Design review of a nanobody against RusA

The nanobody covered a mostly helical surface of RusA, a crossover junction endodeoxyribonuclease. Exposed hydrophobic side chains lay among charged and polar ones along this surface, with an isoleucine from a loop beside them. The structures and binding effects described here were all predicted by computation, and none was measured.

Target sequence: MELKFTVHGEPKGKGRPRFNTKTGHAITPKDTVIYENLVRMEYLNQCGETKFPDDAMLDMRIKAYYTIPPSRPKKKKELMRAGIIRPTKKPDMDNCIKIIADALNKIAYHDDTQIVDCQVRKFYSDDPRVEVRILDIKSPVNK

Starting nanobody sequence: QVQLVESGGGLVQPGRSLRLSCAASGYDTDDDVIAWYRQAPGKQRELVASIVGDEYTKYADSVKGRFTISRDNGKNTVYLQMNSLKPEDTAVYYCNVLFKDYWGQGTQVTVSS

The predicted pose of the binder on its target:
């Protein structure tokens, strides 16, 4: 089984709101609690109430897309869009994993101790977001 | 003591509008996901719209473009503006703090000629 969903908005940083524009397109999480609830809302809307079995071994894969700083030279921004220049800034990889995994406890799976493999990649984008993919790894003792 | 109170339901003709309110007391909902659900007779309860923070919103496909969820944090109240109502929108509408077992009594919306 494989589930995918996208959390729109800047990858989680401690409690820093981003002001939306008049379009209503942007997401403005104020703190960790709001972001975890946004993760849960996005999961429900995109994956429904689907839940992995309590004994499943899970592989969680995360792509975090950070805002391209507007002050950068045009050529550097193009390299960021192309994935050649990648972010070396907060939130750190471990914090990206932790906030997603914690938010989905009792929702996508019973407990994040079920996650036995994890991959996190950080990129820049004009569309800041976190893409999450969760896969059920076949048990070698499944008969 | 935590309460959610839905209001603003009623009987309206197709094509008309209603605005539902979900007022919370005893609990500050600013950081939570507030969701509107509806349940028609003989049908399962369905998620209609949800909001987190000031402006992050999601809608069921059946109501996109017709319904708008919004929040007034100063009043601890979430609204559902329902435009271009159809007979299929007839249901009891409930608000809920998502992933918490806390529900109001609901408000009836009936769309009939």
């Amino acid at each position: 089984m494989e589930l995918k969903f996208t959390v729109h908005g800047e990858p989680k940083g401690k409690g820093r709101p981003r002001f939306n524009t008049k379009t209503g397109h942007a997401i403005t999480p104020k703190d960790t609690v709001i972001y975890e609830n946004l993760v849960r809302m996005e999961y429900l809307n995109q994956c429904g109430e689907t839940k992995f079995p309590d004994d499943a071994m899970l592989d969680m894969r995360i792509k975090a897309y950070y805002t391209i700083p507007p002050s950068r030279p045009k050529k550097k921004k193009e390299l960021m869009r192309a994935g050649i220049i990648r972010p070396t800034k907060k939130p750190d990889m471990d914090n990206c994993i932790k906030i997603i995994a914690d938010a989905l406890n009792k929702i996508a799976y019973h407990d994040d101790t079920q996650i036995v493999d994890c991959q996190v990649r950080k990129f820049y984008s004009d569309d800041p977001r976190v893409e999450v993919r969760i896969l059920d790894i076949k048990s070698p003792v499944n008969k | 003591q935590v309460q959610l109170v839905e209001s603003g339901g009623g009987l309206v003709q197709p094509g008309r509008s209603l605005r539902l309110s979900c007022a919370a007391s005893g609990y500050d909902t600013d950081d939570d996901v507030i969701a509107w659900y509806r349940q028609a007779p003989g049908k399962q309860r369905e998620l209609v719209a949800s909001i987190v923070g000031d402006e992050y919103t999601k809608y069921a496909d059946s109501v996109k473009g017709r319904f708008t969820i919004s929040r007034d944090n100063g009043k601890n109240t979430v609204y559902l503006q329902m435009n271009s109502l159809k007979p299929e929108d007839t249901a009891v509408y409930y608000c809920n703090v998502l992933f918490k077992d806390y529900w109001g009594q609901g408000t009836q919306v009936t769309v009939s000629s």

Numbering runs sequentially along each chain and follows no antibody scheme. In the starting model, D31 in the binder's CDR1 lay against target I34 and made a backbone hydrogen bond to target N37, while binder V33 met target N37 and M41. In CDR2, S50, V52 and Y56 together covered target L38 and M41, and K58 formed a salt bridge with target E42. Framework L47 and CDR3 L98 shared target L44, and CDR3 F99 rested on target R40 and I107. Each candidate was built from, and compared with, the best design at that point, called the parent sequence.

V52F/Y56S/L98V was likely a setback. Binder V52 had touched target L38 and M41, with Y56 also on target L38 and L98 on target L44. The candidate could not be placed reliably on the target. Crowding by phenylalanine or lost coverage from the smaller side chains could have been responsible.

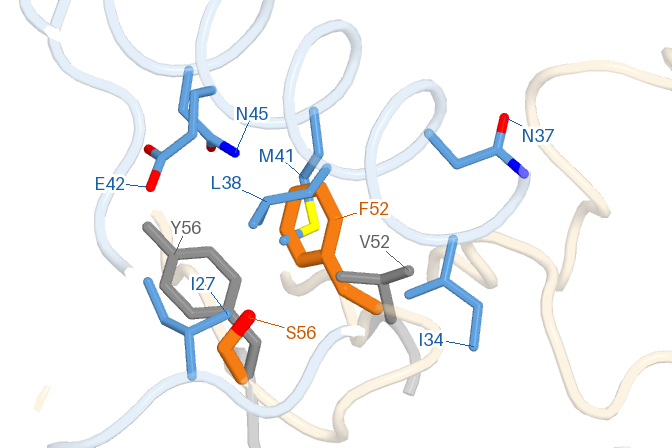
V52F/Y56S laid onto the parent's pose near target L38 and M41, with old side chains gray, new ones orange and target residues blue. Dashes in these pictures mark polar contacts in a single prediction; the text follows the consensus of the predictions, so the two can differ.

In predicted binding, D32N/Y56R/K58A made the nanobody inferior to the parent sequence. Binder D32 had only grazed target N37, but alanine could not supply the salt bridge to target E42, and arginine replaced an aromatic ring beside hydrophobic target L38. Either loss was a plausible cause, though no dependable pose emerged.

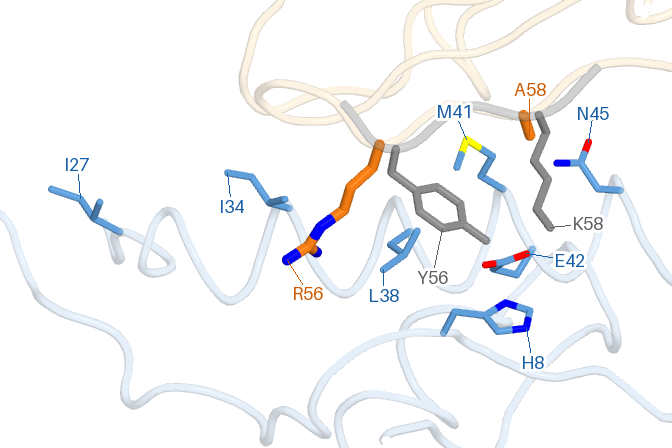
Y56R and K58A beside target L38, M41, E42 and N45.

With V52M/E55L/Y56L introduced, binding was expected to weaken. Binder E55 had no consistent contact, and the other two edits kept hydrophobic side chains at positions that had covered target L38 and M41. Shape may therefore have mattered as well as hydrophobicity, but the new arrangement was uncertain.

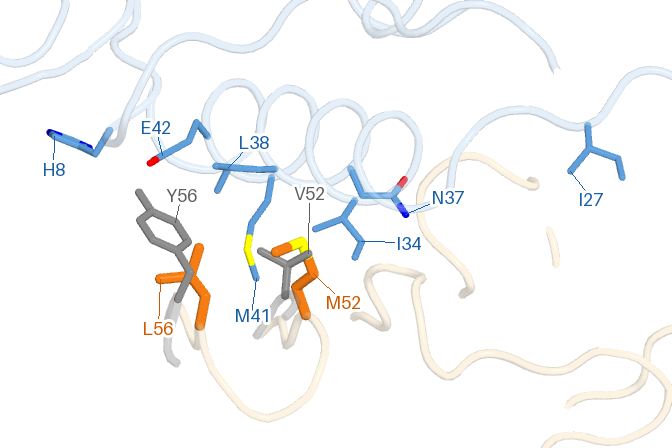
V52M and Y56L near target I34, L38 and M41.

The F99L form performed on a par with the parent sequence in the predictions and was not kept. Leucine may have replaced some of the ring's hydrophobic contact with target R40 and I107, although its position could not be established.

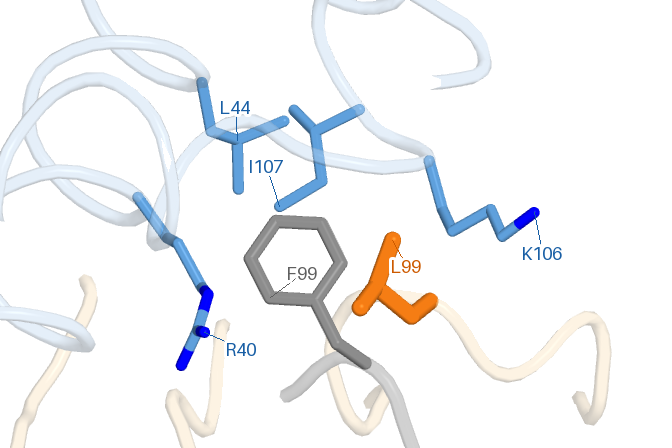
F99L with target R40, L44, K106 and I107.

D31L was likely an improvement, and it was carried forward. This CDR1 position kept its contact with target I34 and its backbone hydrogen bond to target N37, and leucine also reached target K30 and V33. Exchanging a short, charged side chain for a larger nonpolar one probably suited this partly hydrophobic end of the site.

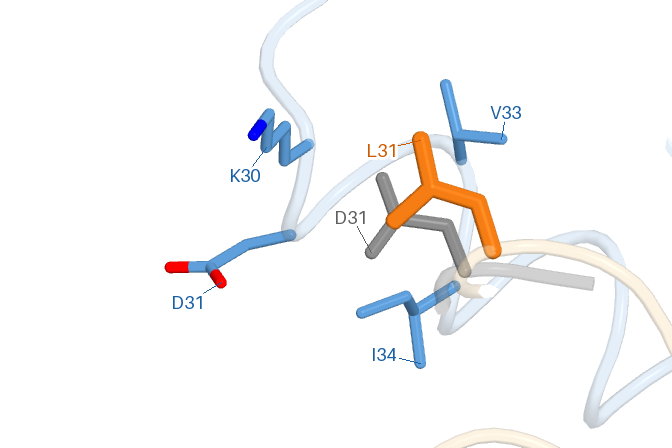
Binder D31L against target K30, V33 and I34.

As a binder, L31M/S50V/L98F was presumably far inferior to the parent sequence. It replaced the newly gained leucine, put a branched side chain where binder S50 had met target M41, and enlarged the CDR3 residue on target L44. Crowding was possible, but without a trustworthy model of the complex the cause remained open.

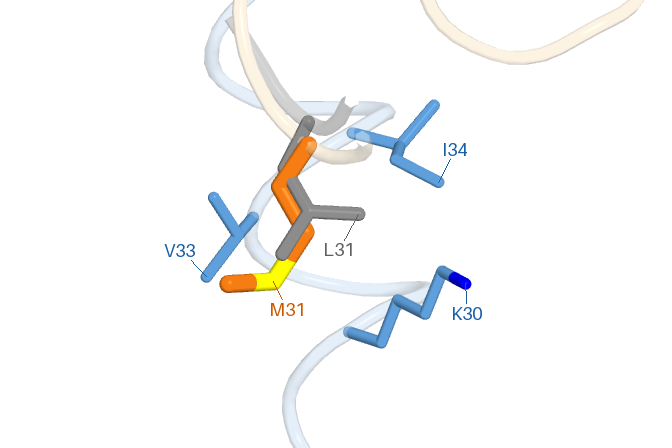
L31M near target K30, V33 and I34.

Introducing V33L/S50I/F99E was predicted to weaken binding sharply, and it left no clear pose. Binder positions 33 and 50 had both touched target M41, so enlarging them together may have overfilled that space. Glutamate at 99 could in principle have paired with target R40, but offered little to hydrophobic target I107.

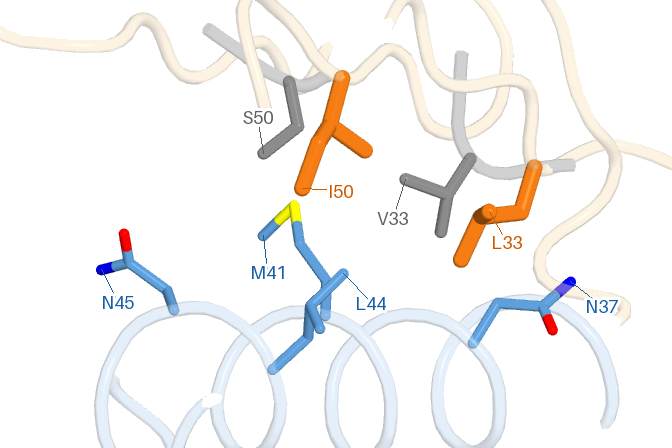
V33L and S50I around target N37, M41 and N45.

The L31K/F99Y form was computed to perform better than the parent sequence and replaced it. Binder K31 lost the contact with target K30 but still lay on target V33 and I34, presumably through its hydrocarbon stem, and kept the backbone hydrogen bond. Binder Y99 met target R40 and I107 as phenylalanine had. These contacts did not explain the gain, and neither edit could be credited alone.

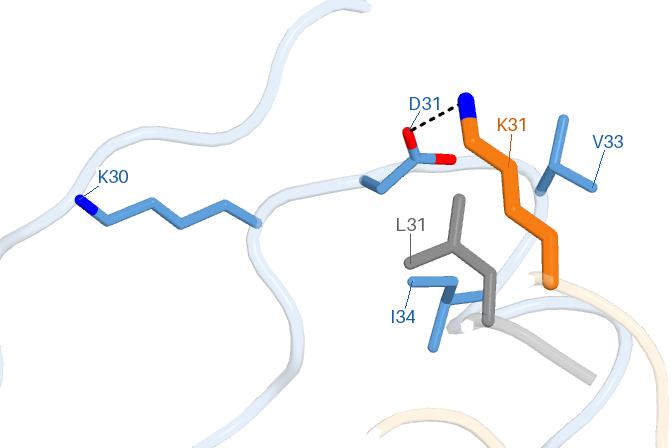
L31K alongside target K30, D31, V33 and I34.

D32F/Y56T/T57E was likely a large setback. Binder D32 and T57 had only brushed target N37 and M41, respectively, whereas Y56 had leaned on target L38. Threonine may have been too short to replace the ring, though the added bulk at 32 or charge at 57 could also have hurt. The new contacts were unresolved.

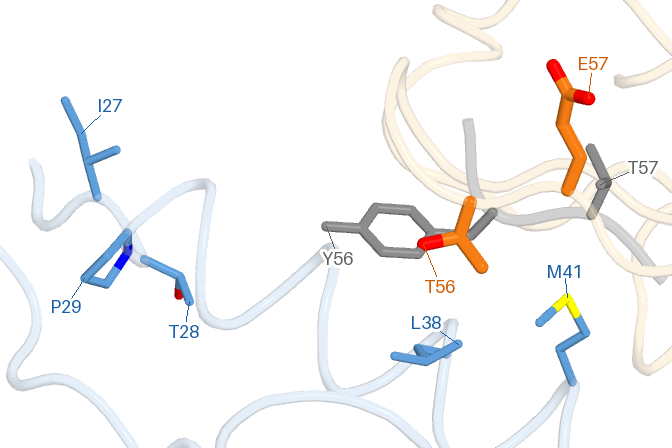
Y56T and T57E near target P29, L38 and M41.

For binding RusA, D32H/V33Y/S50V presumably left the nanobody far below the parent sequence. Tyrosine demanded much more room than binder V33 had occupied against target N37 and M41, and valine added bulk at 50 beside the same methionine. A poor fit was a reasonable inference, but no reliable pose supported it or ruled out the histidine.

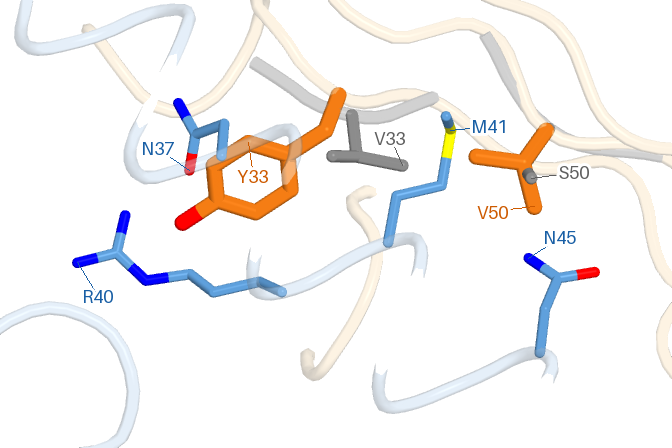
V33Y/S50V laid onto the parent's pose, with target N37, R40, M41 and N45.

With S50I/Y56G/K58I in the binder, modelled binding became much weaker. These CDR2 edits removed the ring on target L38 and the charge paired with target E42, while enlarging the serine next to target M41. The complex was too uncertain to show which mattered most.

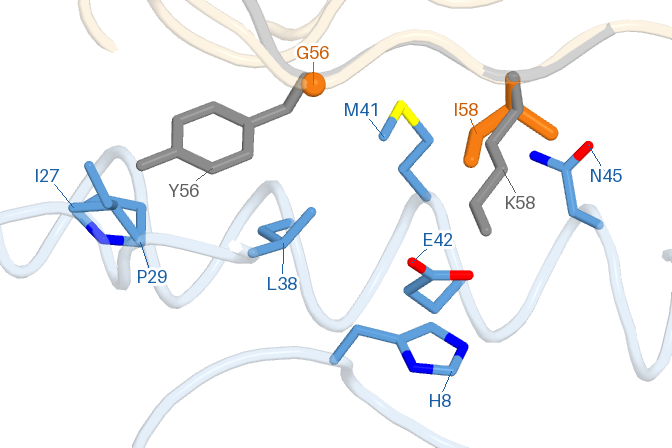
K58I/Y56G laid onto the parent's pose, with target L38, M41, E42 and N45.

The V33I/D54E/D101N form outperformed the parent sequence in the predictions, and all three edits were kept. Binder I33 retained target N37 and M41 and added target R40, although binder S50 lost its packing against target M41. Positions 54 and 101 had no persistent contact before or after. Isoleucine's extra carbon was the most direct explanation, but an indirect benefit, such as from removing the charge at 101, remained possible.

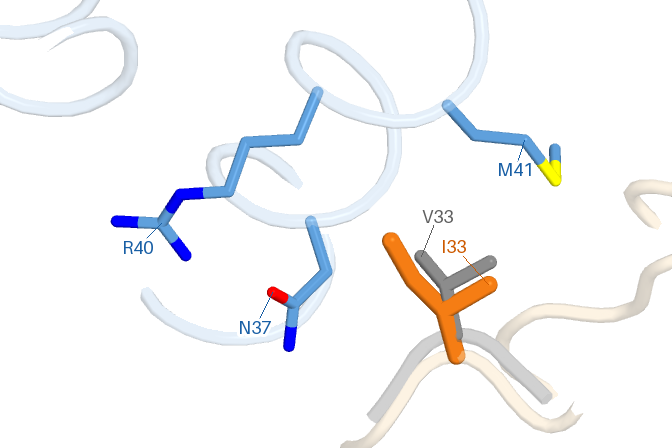
Binder V33I against target N37, R40 and M41.

I33V/Y99F, which reversed two earlier edits, was likely a setback. Valine no longer reached target R40, while phenylalanine kept the same partners as tyrosine and binder S50 regained target M41. This supported a role for isoleucine's reach without separating it from that of the tyrosine hydroxyl.

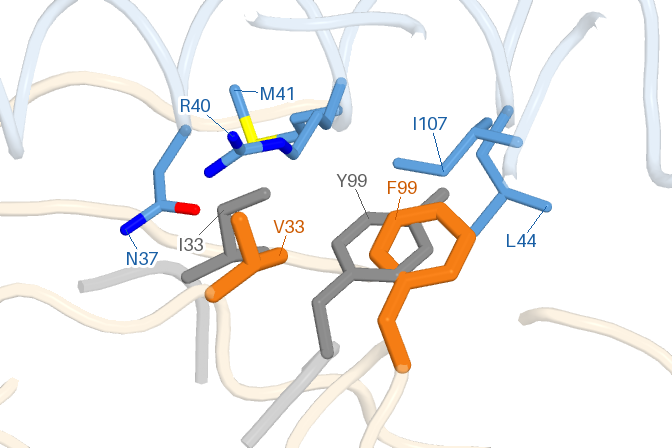
I33V and Y99F with target N37, R40, M41 and I107.

V52G/K58E/L98V presumably made the binder far inferior to the parent sequence. Glycine removed a side chain that by then touched target N37, L38 and M41, and glutamate at 58 replaced the partner of target E42 with a like charge. Both seemed more disruptive than shortening the residue on target L44, though the candidate had no well-defined placement.

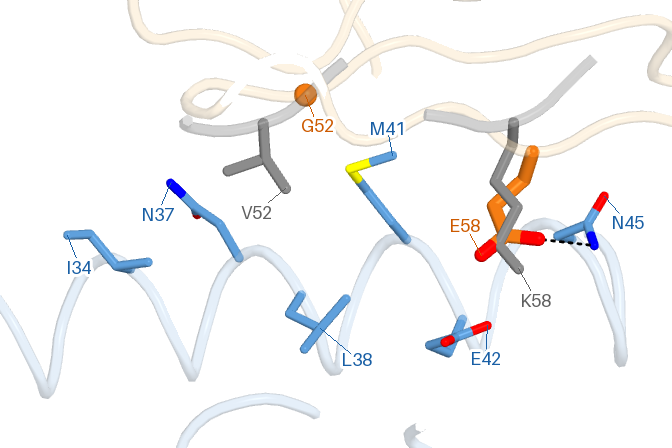
K58E and V52G near target L38, M41, E42 and N45.

When D30S/K58R/L98V was introduced, predicted binding improved, and this became the parent sequence. Binder R58 kept the salt bridge to target E42 and the contact with target N45 but left target M41, which binder S50 touched again. V98 still met target L44, and binder position 30 made no steady contact in either form. Arginine's broad charged group may have suited this polar corner, but it was not tested alone. L98V, present in two earlier setbacks, appeared tolerable here.

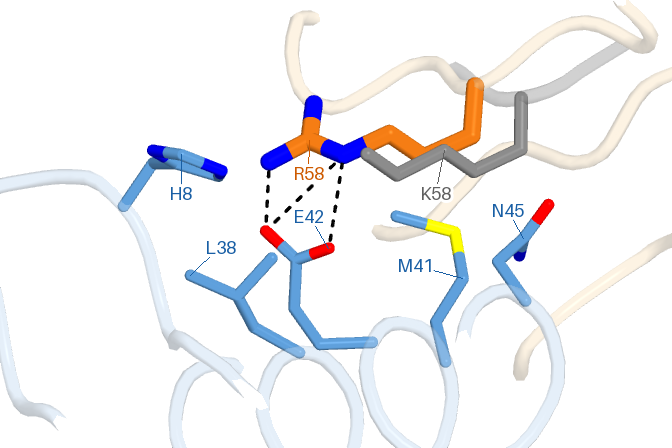
K58R beside target M41, E42 and N45.

The D32E/I51Y form was predicted to perform worse than the parent sequence. Before and after, binder position 32 only skimmed target N37 and position 51 only skimmed target M41, so the contacts offered no explanation. Tyrosine may have disturbed the nanobody's own packing at the base of CDR2.

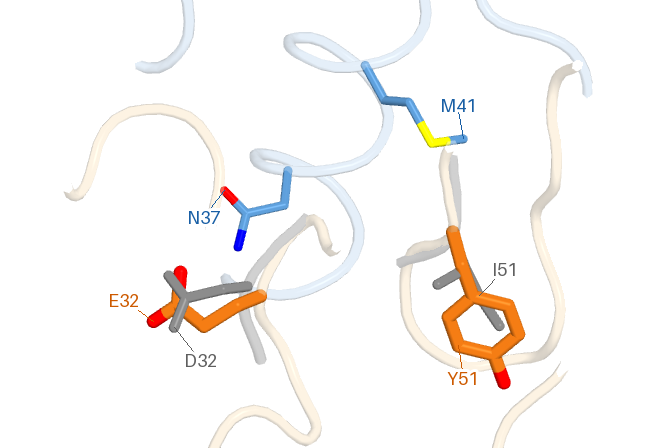
D32E and I51Y with target N37 and M41.

S50G was likely a setback. In the parent sequence, binder S50 lay against target M41 and hydrogen-bonded to target N45. Glycine lost that bond and most of the packing, which probably accounted for the decline. Neighbouring contacts also shifted, as binder V52 left target L38 and both V52 and Y56 picked up target I34.

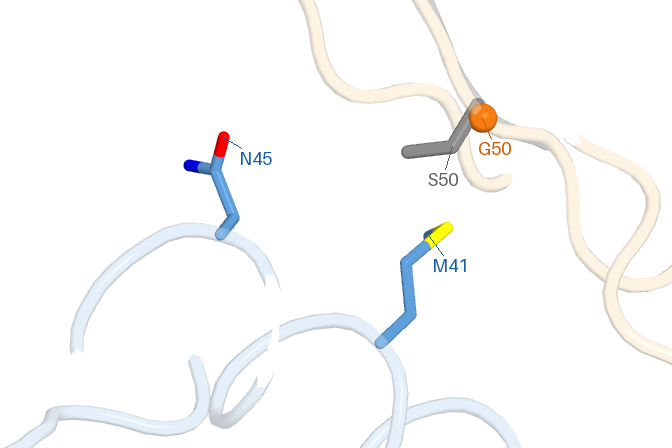
S50G next to target M41 and N45.

In terms of binding, R58H presumably made the nanobody inferior to the parent sequence. Histidine still touched target N45 but lost the salt bridge to target E42. Because it is shorter and mostly uncharged at neutral pH, this single edit suggested that the position needed a long, positive side chain.

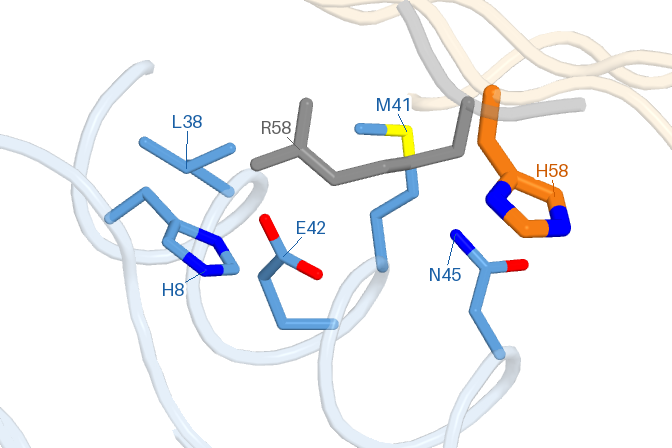
R58H with target M41, E42 and N45.

The best design was the candidate that introduced D30S/K58R/L98V, carrying D30S/D31K/V33I/D54E/K58R/L98V/F99Y/D101N relative to the start. It was predicted to bind far better than the starting nanobody, with moderate confidence in the modelled interface.

Final nanobody sequence: QVQLVESGGGLVQPGRSLRLSCAASGYDTSKDIIAWYRQAPGKQRELVASIVGEEYTRYADSVKGRFTISRDNGKNTVYLQMNSLKPEDTAVYYCNVVYKNYWGQGTQVTVSS

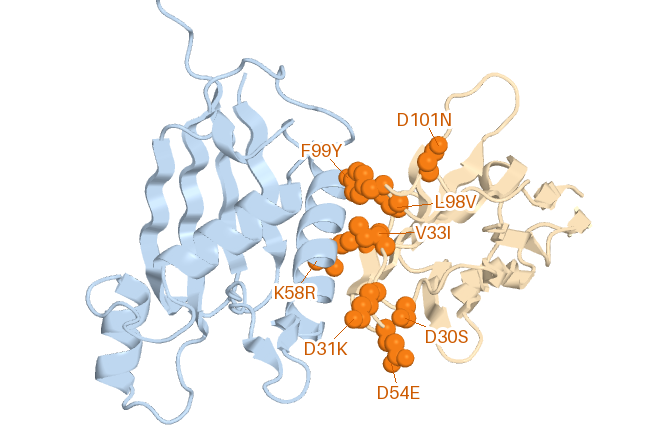
The whole final complex, with the target pale blue, the binder pale orange and side chains that differ from the start as orange spheres.

The predictions favored a binder that fitted closely around target M41, with isoleucine at binder position 33 reaching target R40, valine at 52, and a small serine at 50 able to hydrogen-bond to target N45. They favored lysine or arginine at 58 opposite target E42. At 31, leucine or lysine offered hydrocarbon surface to target V33 and I34 while the backbone bonded to target N37. Tyrosine at 56 covered target L38, binder L47 and an aliphatic residue at 98 covered target L44, and tyrosine at 99 covered target R40 and I107, although a ring there was not clearly essential.

The clearest things to avoid were losing the serine side chain at 50 or the positive charge at 58, each tested by a single edit. Candidates that replaced V52 or Y56, put valine or isoleucine at 50, or changed the lightly contacting D32 were also always predicted to bind worse, but those edits came in combinations and their individual costs remained uncertain.